# A nanobody against MbtB, mutation by mutation

The starting design was a 118-residue nanobody that sat against a largely helical patch of phenyloxazoline synthase MbtB from Actinomycetes. The target sequence may represent just one domain of the enzyme. All structures and outcomes here were computed, and none was measured in a laboratory.

Target sequence: MDKSPNPTEQDLRETLAPLLGIDPAEIDPDANLVVLGLSSLEIMRLISRWRKSGVPAQFDALVAAPTLNGWIAHFAAVTGAPAVESGTGR

Starting nanobody: EVQLVESGGGLVQPGGSLTLSCAASGFLSSLDIVAWYRQAPGKKRELVAGITYEGEAMYMDSVKGRFTISRDNAKNSVYLQMNSLRAEDTAVYYCAAYREGVPGLEYWGQGTLVTVSS

The two are predicted to dock like this:
């Protein structure tokens, strides 16, 4: 792991766009990826890849918040990275 | 060509147990993800459970604690142990598999019927 094992938002966009059949830039970070067409089996494939790279993603958590932002938060939680989205002193 | 063959379906009483098997034949010797789906009459097909090549199991809440998925990579086979069966578990059960590194390439079996008589 040369840097954080967590996929960046751009990494997710590039991974998900072929599966959804849309341009990576067109994925709204709060859009429901399952509504956009991502299947449960595709999510399990992604989990397998992420676990191999050191991100122990969990299926139930990903389907509970199936958005780019929700997934980024989940990766932070499972790798022990701080939750940076909290409202801190600014 | 890769073929998935489900077996083990049948008629069982509520509270009973049944084991389903999914065996791969052909060149699918390294199944990365194998999952069980089910489709009850008049309903959409739904994921039941899945397992990674490394053996990590994933379950939907409706079956957690009652079903156990396992795999035997040497035999290219995946099993679904179903315990405490209920009438709502009645469905055709399908095995599906992916090979890592080939997006969009997936394989499906023909299904095996499980009937839980109330």
């Amino acid at each position: 792991m040369d840097k954080s094992p967590n996929p960046t938002e751009q990494d997710l966009r590039e991974t998900l766009a072929p599966l959804l059949g849309i341009d990576p830039a067109e994925i709204d970070p709060d859009a429901n990826l399952v509504v956009l067409g991502l299947s449960s089996l595709e999510i399990m494939r992604l989990i397998s890849r992420w676990r191999k790279s050191g991100v122990p993603a969990q299926f139930d958590a990903l389907v509970a918040a199936p958005t780019l932002n929700g997934w980024i938060a989940h990766f932070a939680a499972v790798t022990g990275a701080p939750a940076v989205e909290s409202g801190t002193g600014r | 060509e890769v073929q998935l063959v489900e077996s083990g379906g049948g008629l069982v009483q509520p509270g009973g147990s049944l084991t389903l098997s999914c065996a791969a034949s052909g060149f699918l010797s390294s199944l990365d993800i194998v999952a069980w789906y089910r489709q009850a009459p008049g309903k959409k097909r739904e994921l039941v459970a899945g397992i990674t090549y490394e053996g990590e199991a994933m379950y939907m809440d409706s079956v957690k604690g009652r079903f156990t998925i396992s795999r035997d990579n040497a035999k290219n086979s995946v099993y679904l142990q179903m315990n405490s069966l209920r009438a709502e578990d009645t469905a055709v059960y399908y095995c599906a598999a992916y090979r890592e590194g080939v997006p969009g390439l997936e394989y499906w079996g023909q299904g095996t019927l499980v009937t839980v008589s109330s």

Numbering runs sequentially along each chain and follows no antibody scheme. The nanobody's Ile33 in CDR1, Met58 in CDR2 and Tyr98 in CDR3, with framework residues Tyr37, Leu47 and Met60, covered the target's hydrophobic Leu41, Met44 and Phe59. In CDR2, Glu54 and Glu56 formed salt bridges with target Lys52 and Arg51, respectively. Framework Asp61 lay near a like charge, the target's Asp60.

Each step mutated the incumbent, the best design up to that point, and was judged against it.

## The CDRs along the target helix

Step 1, Y98W in CDR3, gave a poorer predicted binder. Tyr98 had rested against target Leu41 and Arg45, and the tryptophan variant could not be placed reliably. The larger ring may not have fitted there, and tyrosine stayed.

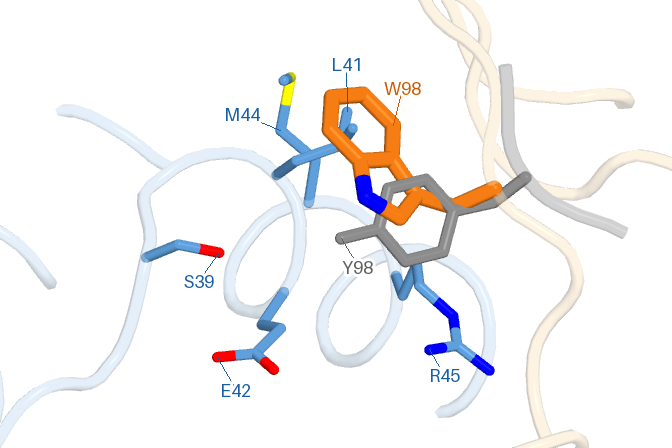
Y98W is overlaid on the earlier pose, with the old side chain gray, the new one orange, and target Ser39, Leu41, Glu42, Met44 and Arg45 blue. Only one of the repeated predictions is pictured each time, with dashes for its possible hydrogen bonds; some don't hold up in repeat predictions, and the text doesn't count them.

With E54D in CDR2, step 2 increased predicted affinity. Glu54 had paired with target Lys52, whereas the shorter aspartate lay against target Arg51 and formed a salt bridge there. The nanobody shifted, bringing its Thr52, Tyr53 and Glu56 against target Ser48, Lys52 and Gln58, respectively, so the benefit may have come from reseating the whole loop. This variant became the incumbent.

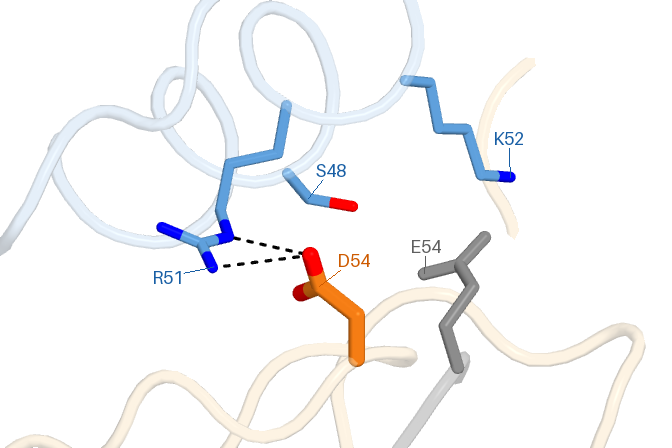
E54D is shown with target Ser48, Arg51 and Lys52.

The CDR1 mutation I33T, in step 3, was predicted to be harmful. Isoleucine had spanned target Met44, Arg45 and Ser48, but the smaller, more polar threonine reached only Met44. In the shifted pose, binder Ala35 met target Met44 and binder Tyr98 met target Arg45, while binder Glu56 left target Gln58. The new contacts apparently did not make up for the lost ones.

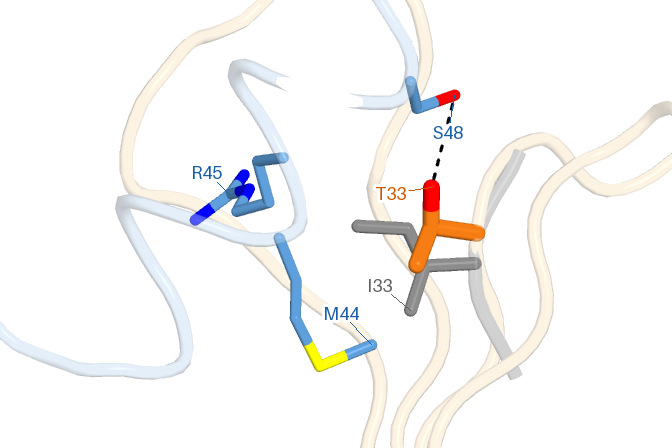
I33T is shown with target Met44, Arg45 and Ser48.

## CDR2 and the target's basic residues

Step 4 combined I51W and Y53N in CDR2, and predicted affinity decreased sharply. Ile51 had only grazed target Met44, while Tyr53 had lain against target Lys52 and hydrogen-bonded to its backbone. No dependable pose emerged, and neither mutation could be blamed alone.

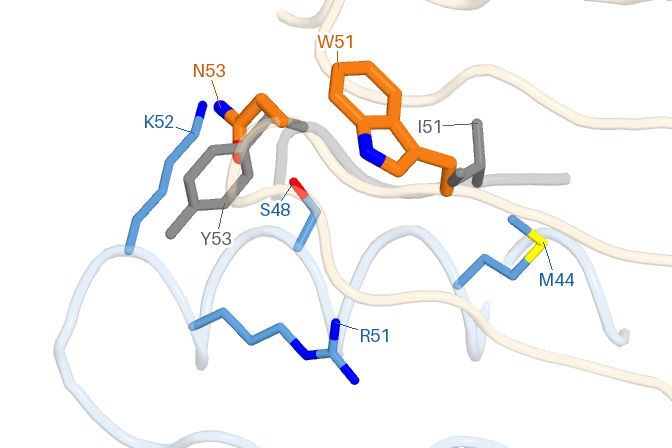
I51W and Y53N appear with target Met44, Ser48, Arg51 and Lys52.

The step 5 variant, carrying Y53H and M58Y, was predicted to bind more weakly. His53 still touched target Lys52 but lacked the backbone hydrogen bond. Tyr58 kept methionine's contacts with target Met44 and Phe59, and added packing and a hydrogen bond to target Ser40. These mixed changes did not clearly explain the decline.

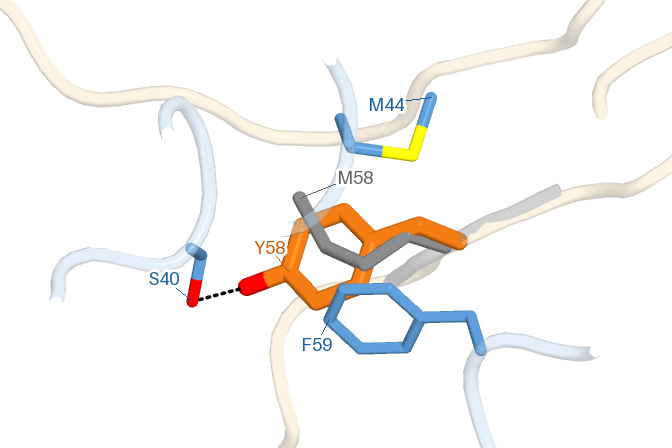
M58Y is shown with target Ser40, Met44 and Phe59.

In step 6, Y53S was predicted to be beneficial. Serine gave up both of tyrosine's interactions with target Lys52 and made no lasting contact of its own. Elsewhere, binder Leu47, Met58 and Tyr98 gained packing against target Leu41, Ile47 and Arg45, respectively. Removing the ring may have let the rest of the interface settle closer. The new incumbent carried Ser53 and Asp54.

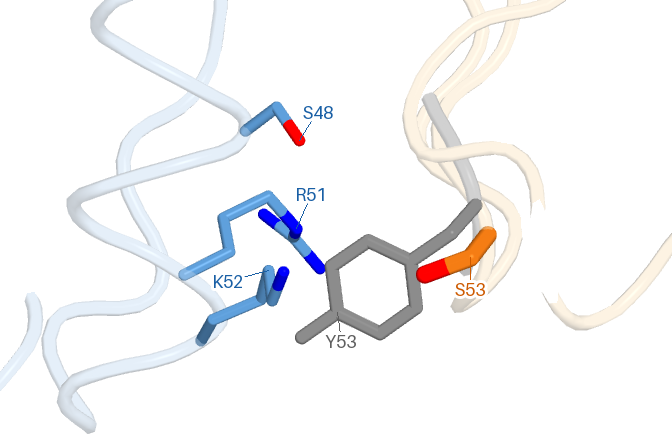
Y53S appears beside target Ser48, Arg51 and Lys52.

Step 7 shortened another CDR2 acid with E56D and produced a far poorer predicted binder. Glu56 had packed and formed a salt bridge with target Arg51 while hydrogen-bonding to the backbone of target Phe59. Aspartate kept only the salt bridge, suggesting that this position needed glutamate's reach and that charge alone was not enough.

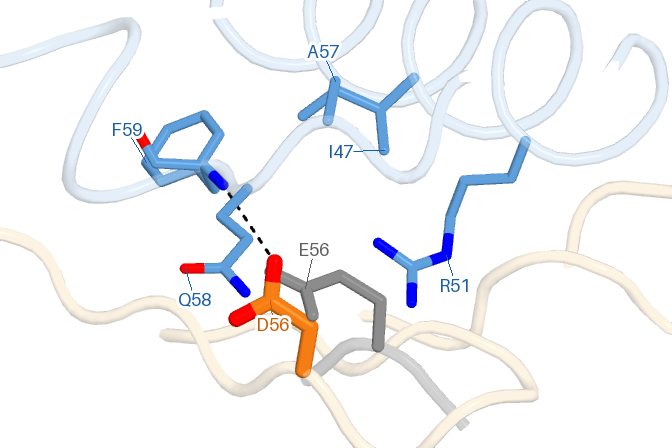
E56D is shown with target Ile47, Arg51, Ala57, Gln58 and Phe59.

## Around the target's Met44

I33E, in step 8, was predicted to be strongly deleterious. Isoleucine's contacts with target Met44, Arg45 and Ser48 gave way to an uncertain pose. Burying a carboxylate against methionine would probably be costly, and together with step 3 this pointed to a need for hydrophobic bulk here.

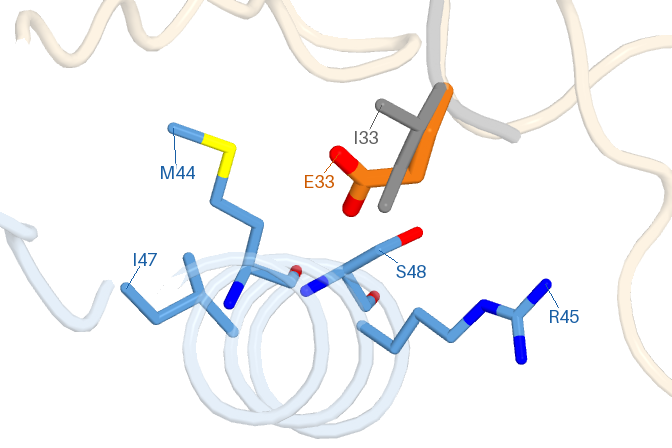
I33E is overlaid on the earlier pose with target Met44, Arg45, Ile47 and Ser48.

Step 9 paired G50D in CDR2 with E100D in CDR3, and the variant was predicted to bind much more weakly. Gly50 had just brushed target Met44, and Glu100 had formed a salt bridge with target Arg45. The variant had no reliable placement. Either a new charge beside the hydrophobic patch or a shorter reach to the arginine could have been responsible.

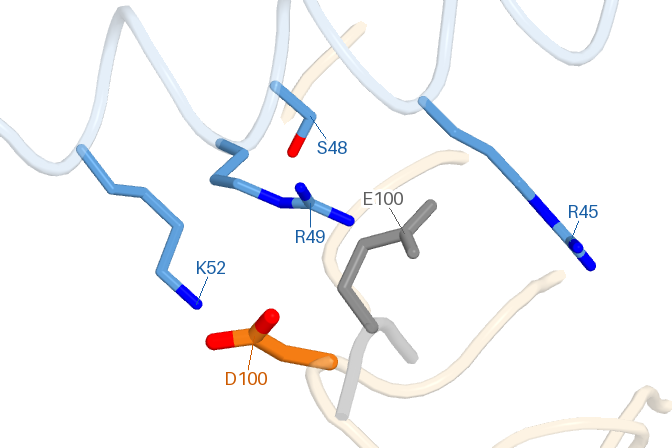
E100D is overlaid on the earlier pose with target Arg45, Ser48, Arg49 and Lys52.

With M58V in step 10, predicted affinity decreased steeply. The binder's Met58 had contacted target Met44, Ile47 and Phe59, and the valine variant gave no trustworthy pose. A short, branched side chain probably could not follow that surface as flexible methionine did.

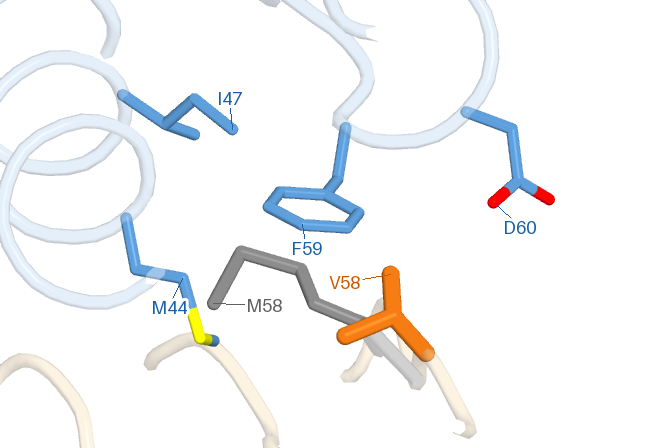
M58V appears with target Met44, Ile47, Phe59 and Asp60.

Step 11 tried M58A at the same position and gave a much poorer predicted binder. Alanine still touched target Met44 and Phe59 but missed Ile47, and binder Met60 lost contact with target Ser40. Both shorter replacements thus suggested that methionine's length mattered.

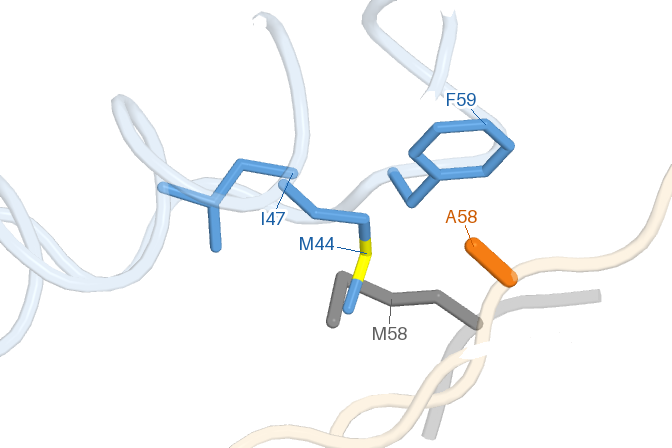
M58A is shown with target Met44, Ile47 and Phe59.

## The loops facing the target's arginines

In step 12, D54H was predicted to be harmful. Aspartate's packing and salt bridge with target Arg51 disappeared, and histidine found no stable partner. A mostly neutral ring was presumably a poor substitute for an acid beside arginine, and the step 6 incumbent remained.

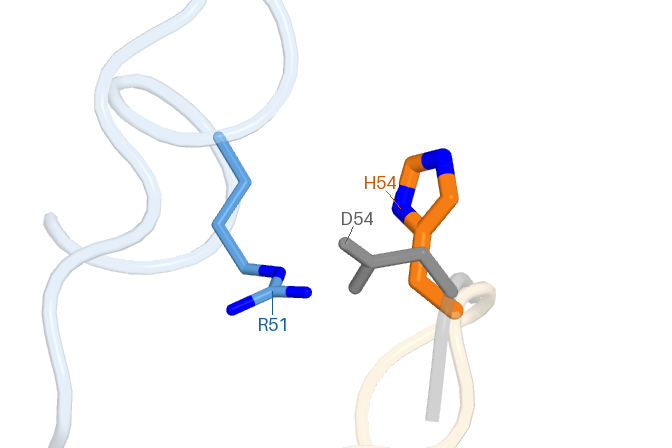
D54H is shown with target Arg51.

Step 13 introduced V102Y and G104Q in CDR3, and the variant was predicted to bind more tightly. Position 102 made no persistent target contact before or after. Gly104 had made none either, while Gln104 lightly touched target Arg45 and Arg49. Such slight contacts did not explain the gain, and neither mutation was tested alone. Both passed into the new incumbent.

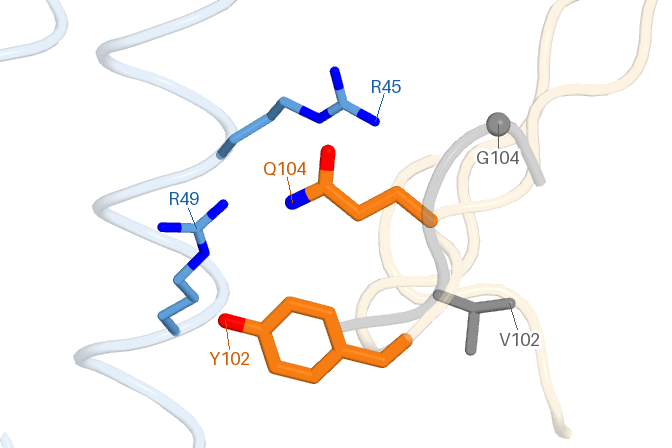
V102Y and G104Q appear with target Arg45 and Arg49, with the old binder overlaid on the new pose.

Step 14 combined E56D with Y98F, a pair predicted to be highly deleterious. Asp56 held on to target Arg51 but lost target Gln58 and the hydrogen bond to the target's Phe59 backbone. Phe98, lacking tyrosine's hydroxyl, kept target Leu41 but lost Arg45, and binder Leu47 also parted from target Leu41. Because E56D alone had been very costly in step 7, the effect of Y98F remained unclear.

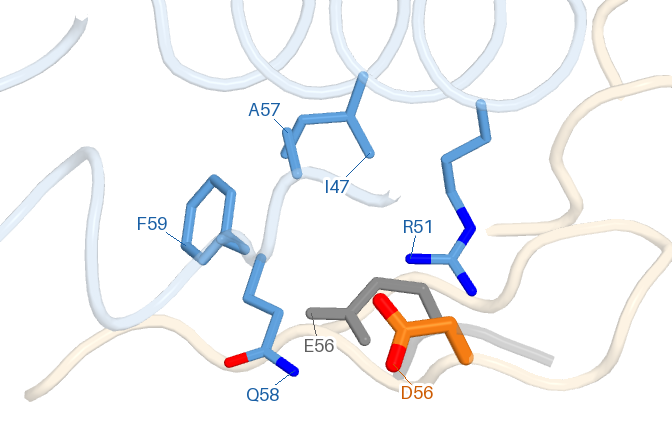
E56D appears with target Ile47, Arg51, Ala57, Gln58 and Phe59.

T52E in CDR2, step 15, greatly decreased predicted affinity. Glutamate kept threonine's packing against target Ser48, added a hydrogen bond to it and formed a salt bridge with target Arg51. However, the nanobody moved. Its Asp32 lost a salt bridge with target Lys52, its Ile33 left target Ser48, and its Leu47 traded target Leu41 for Phe59. Binder Tyr37 gained a hydrogen bond to target Ser40, but binder Asp61 approached the like-charged target Asp60. The wider disruption seemed to outweigh the local gains.

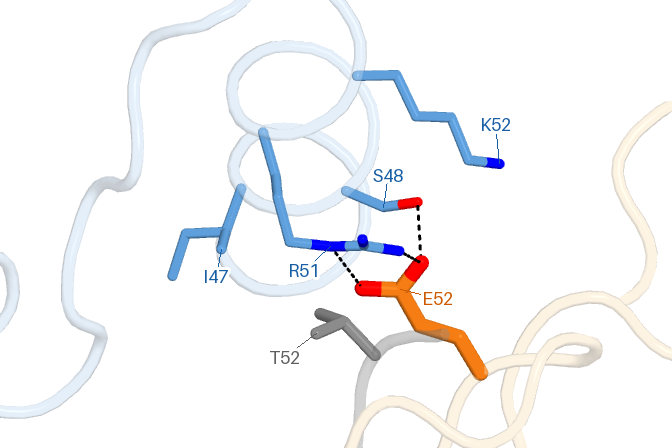
T52E is shown with target Ile47, Ser48, Arg51 and Lys52.

Step 16, Y98R, yielded a far poorer predicted binder. Arginine retained tyrosine's contact with target Leu41 but not with target Arg45, possibly because the two positive charges repelled. As the pose shifted, binder Ile33 exchanged target Ser48 for Leu41, and binder Leu47 exchanged target Ser40 for Phe59. Binder Tyr37 gained a hydrogen bond to target Ser40, while binder Asp32 lost its salt bridge with target Lys52.

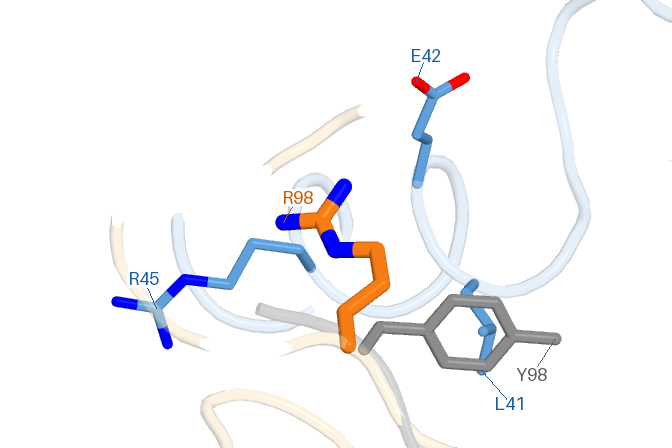
Y98R appears with target Leu41, Glu42 and Arg45, with the old binder overlaid on the new pose.

## The whole interface

The best design overall was the step 13 incumbent, carrying Y53S, E54D, V102Y and G104Q. It was a far better predicted binder than the start, and its interface was modelled with confidence.

Final nanobody: EVQLVESGGGLVQPGGSLTLSCAASGFLSSLDIVAWYRQAPGKKRELVAGITSDGEAMYMDSVKGRFTISRDNAKNSVYLQMNSLRAEDTAVYYCAAYREGYPQLEYWGQGTLVTVSS

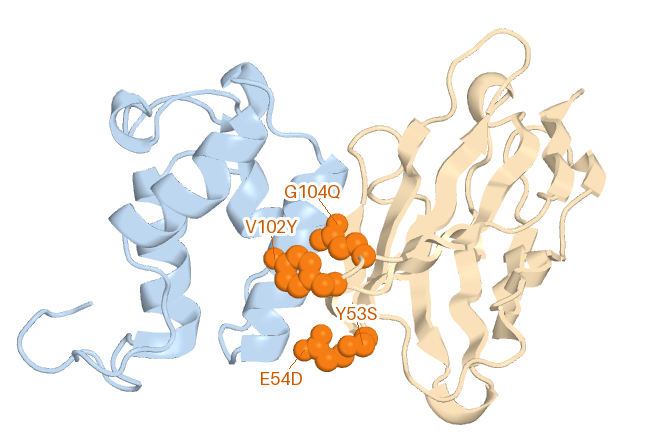
The final complex is shown with the target pale blue, the binder pale orange and the side chains that differ from the start as orange spheres.

The predictions favored a hydrophobic center bordered by acids. At the center, binder Ile33, Leu47 and Met58 surrounded target Met44, with the long methionine also reaching target Ile47 and Phe59. Binder Tyr98 lay across target Leu41 and Arg45, and the small Thr52 met target Ser48. At the border, a short acid at binder position 54 and a long one at 56 shared target Arg51, with Glu56 also reaching the target's backbone. Binder Asp32, Glu100 and Lys64 paired with target Lys52, Arg45 and Asp60, respectively, though none was tested alone. Serine was preferred to tyrosine at binder position 53, and Tyr102 and Gln104 were favored as a pair.

On the binder, the predictions disfavored polar or charged replacements for Ile33, shorter side chains at 56 or 58, loss of the acid at 54, and tryptophan or arginine at 98. They also disfavored glutamate at 52, where an extra salt bridge came with a displaced interface.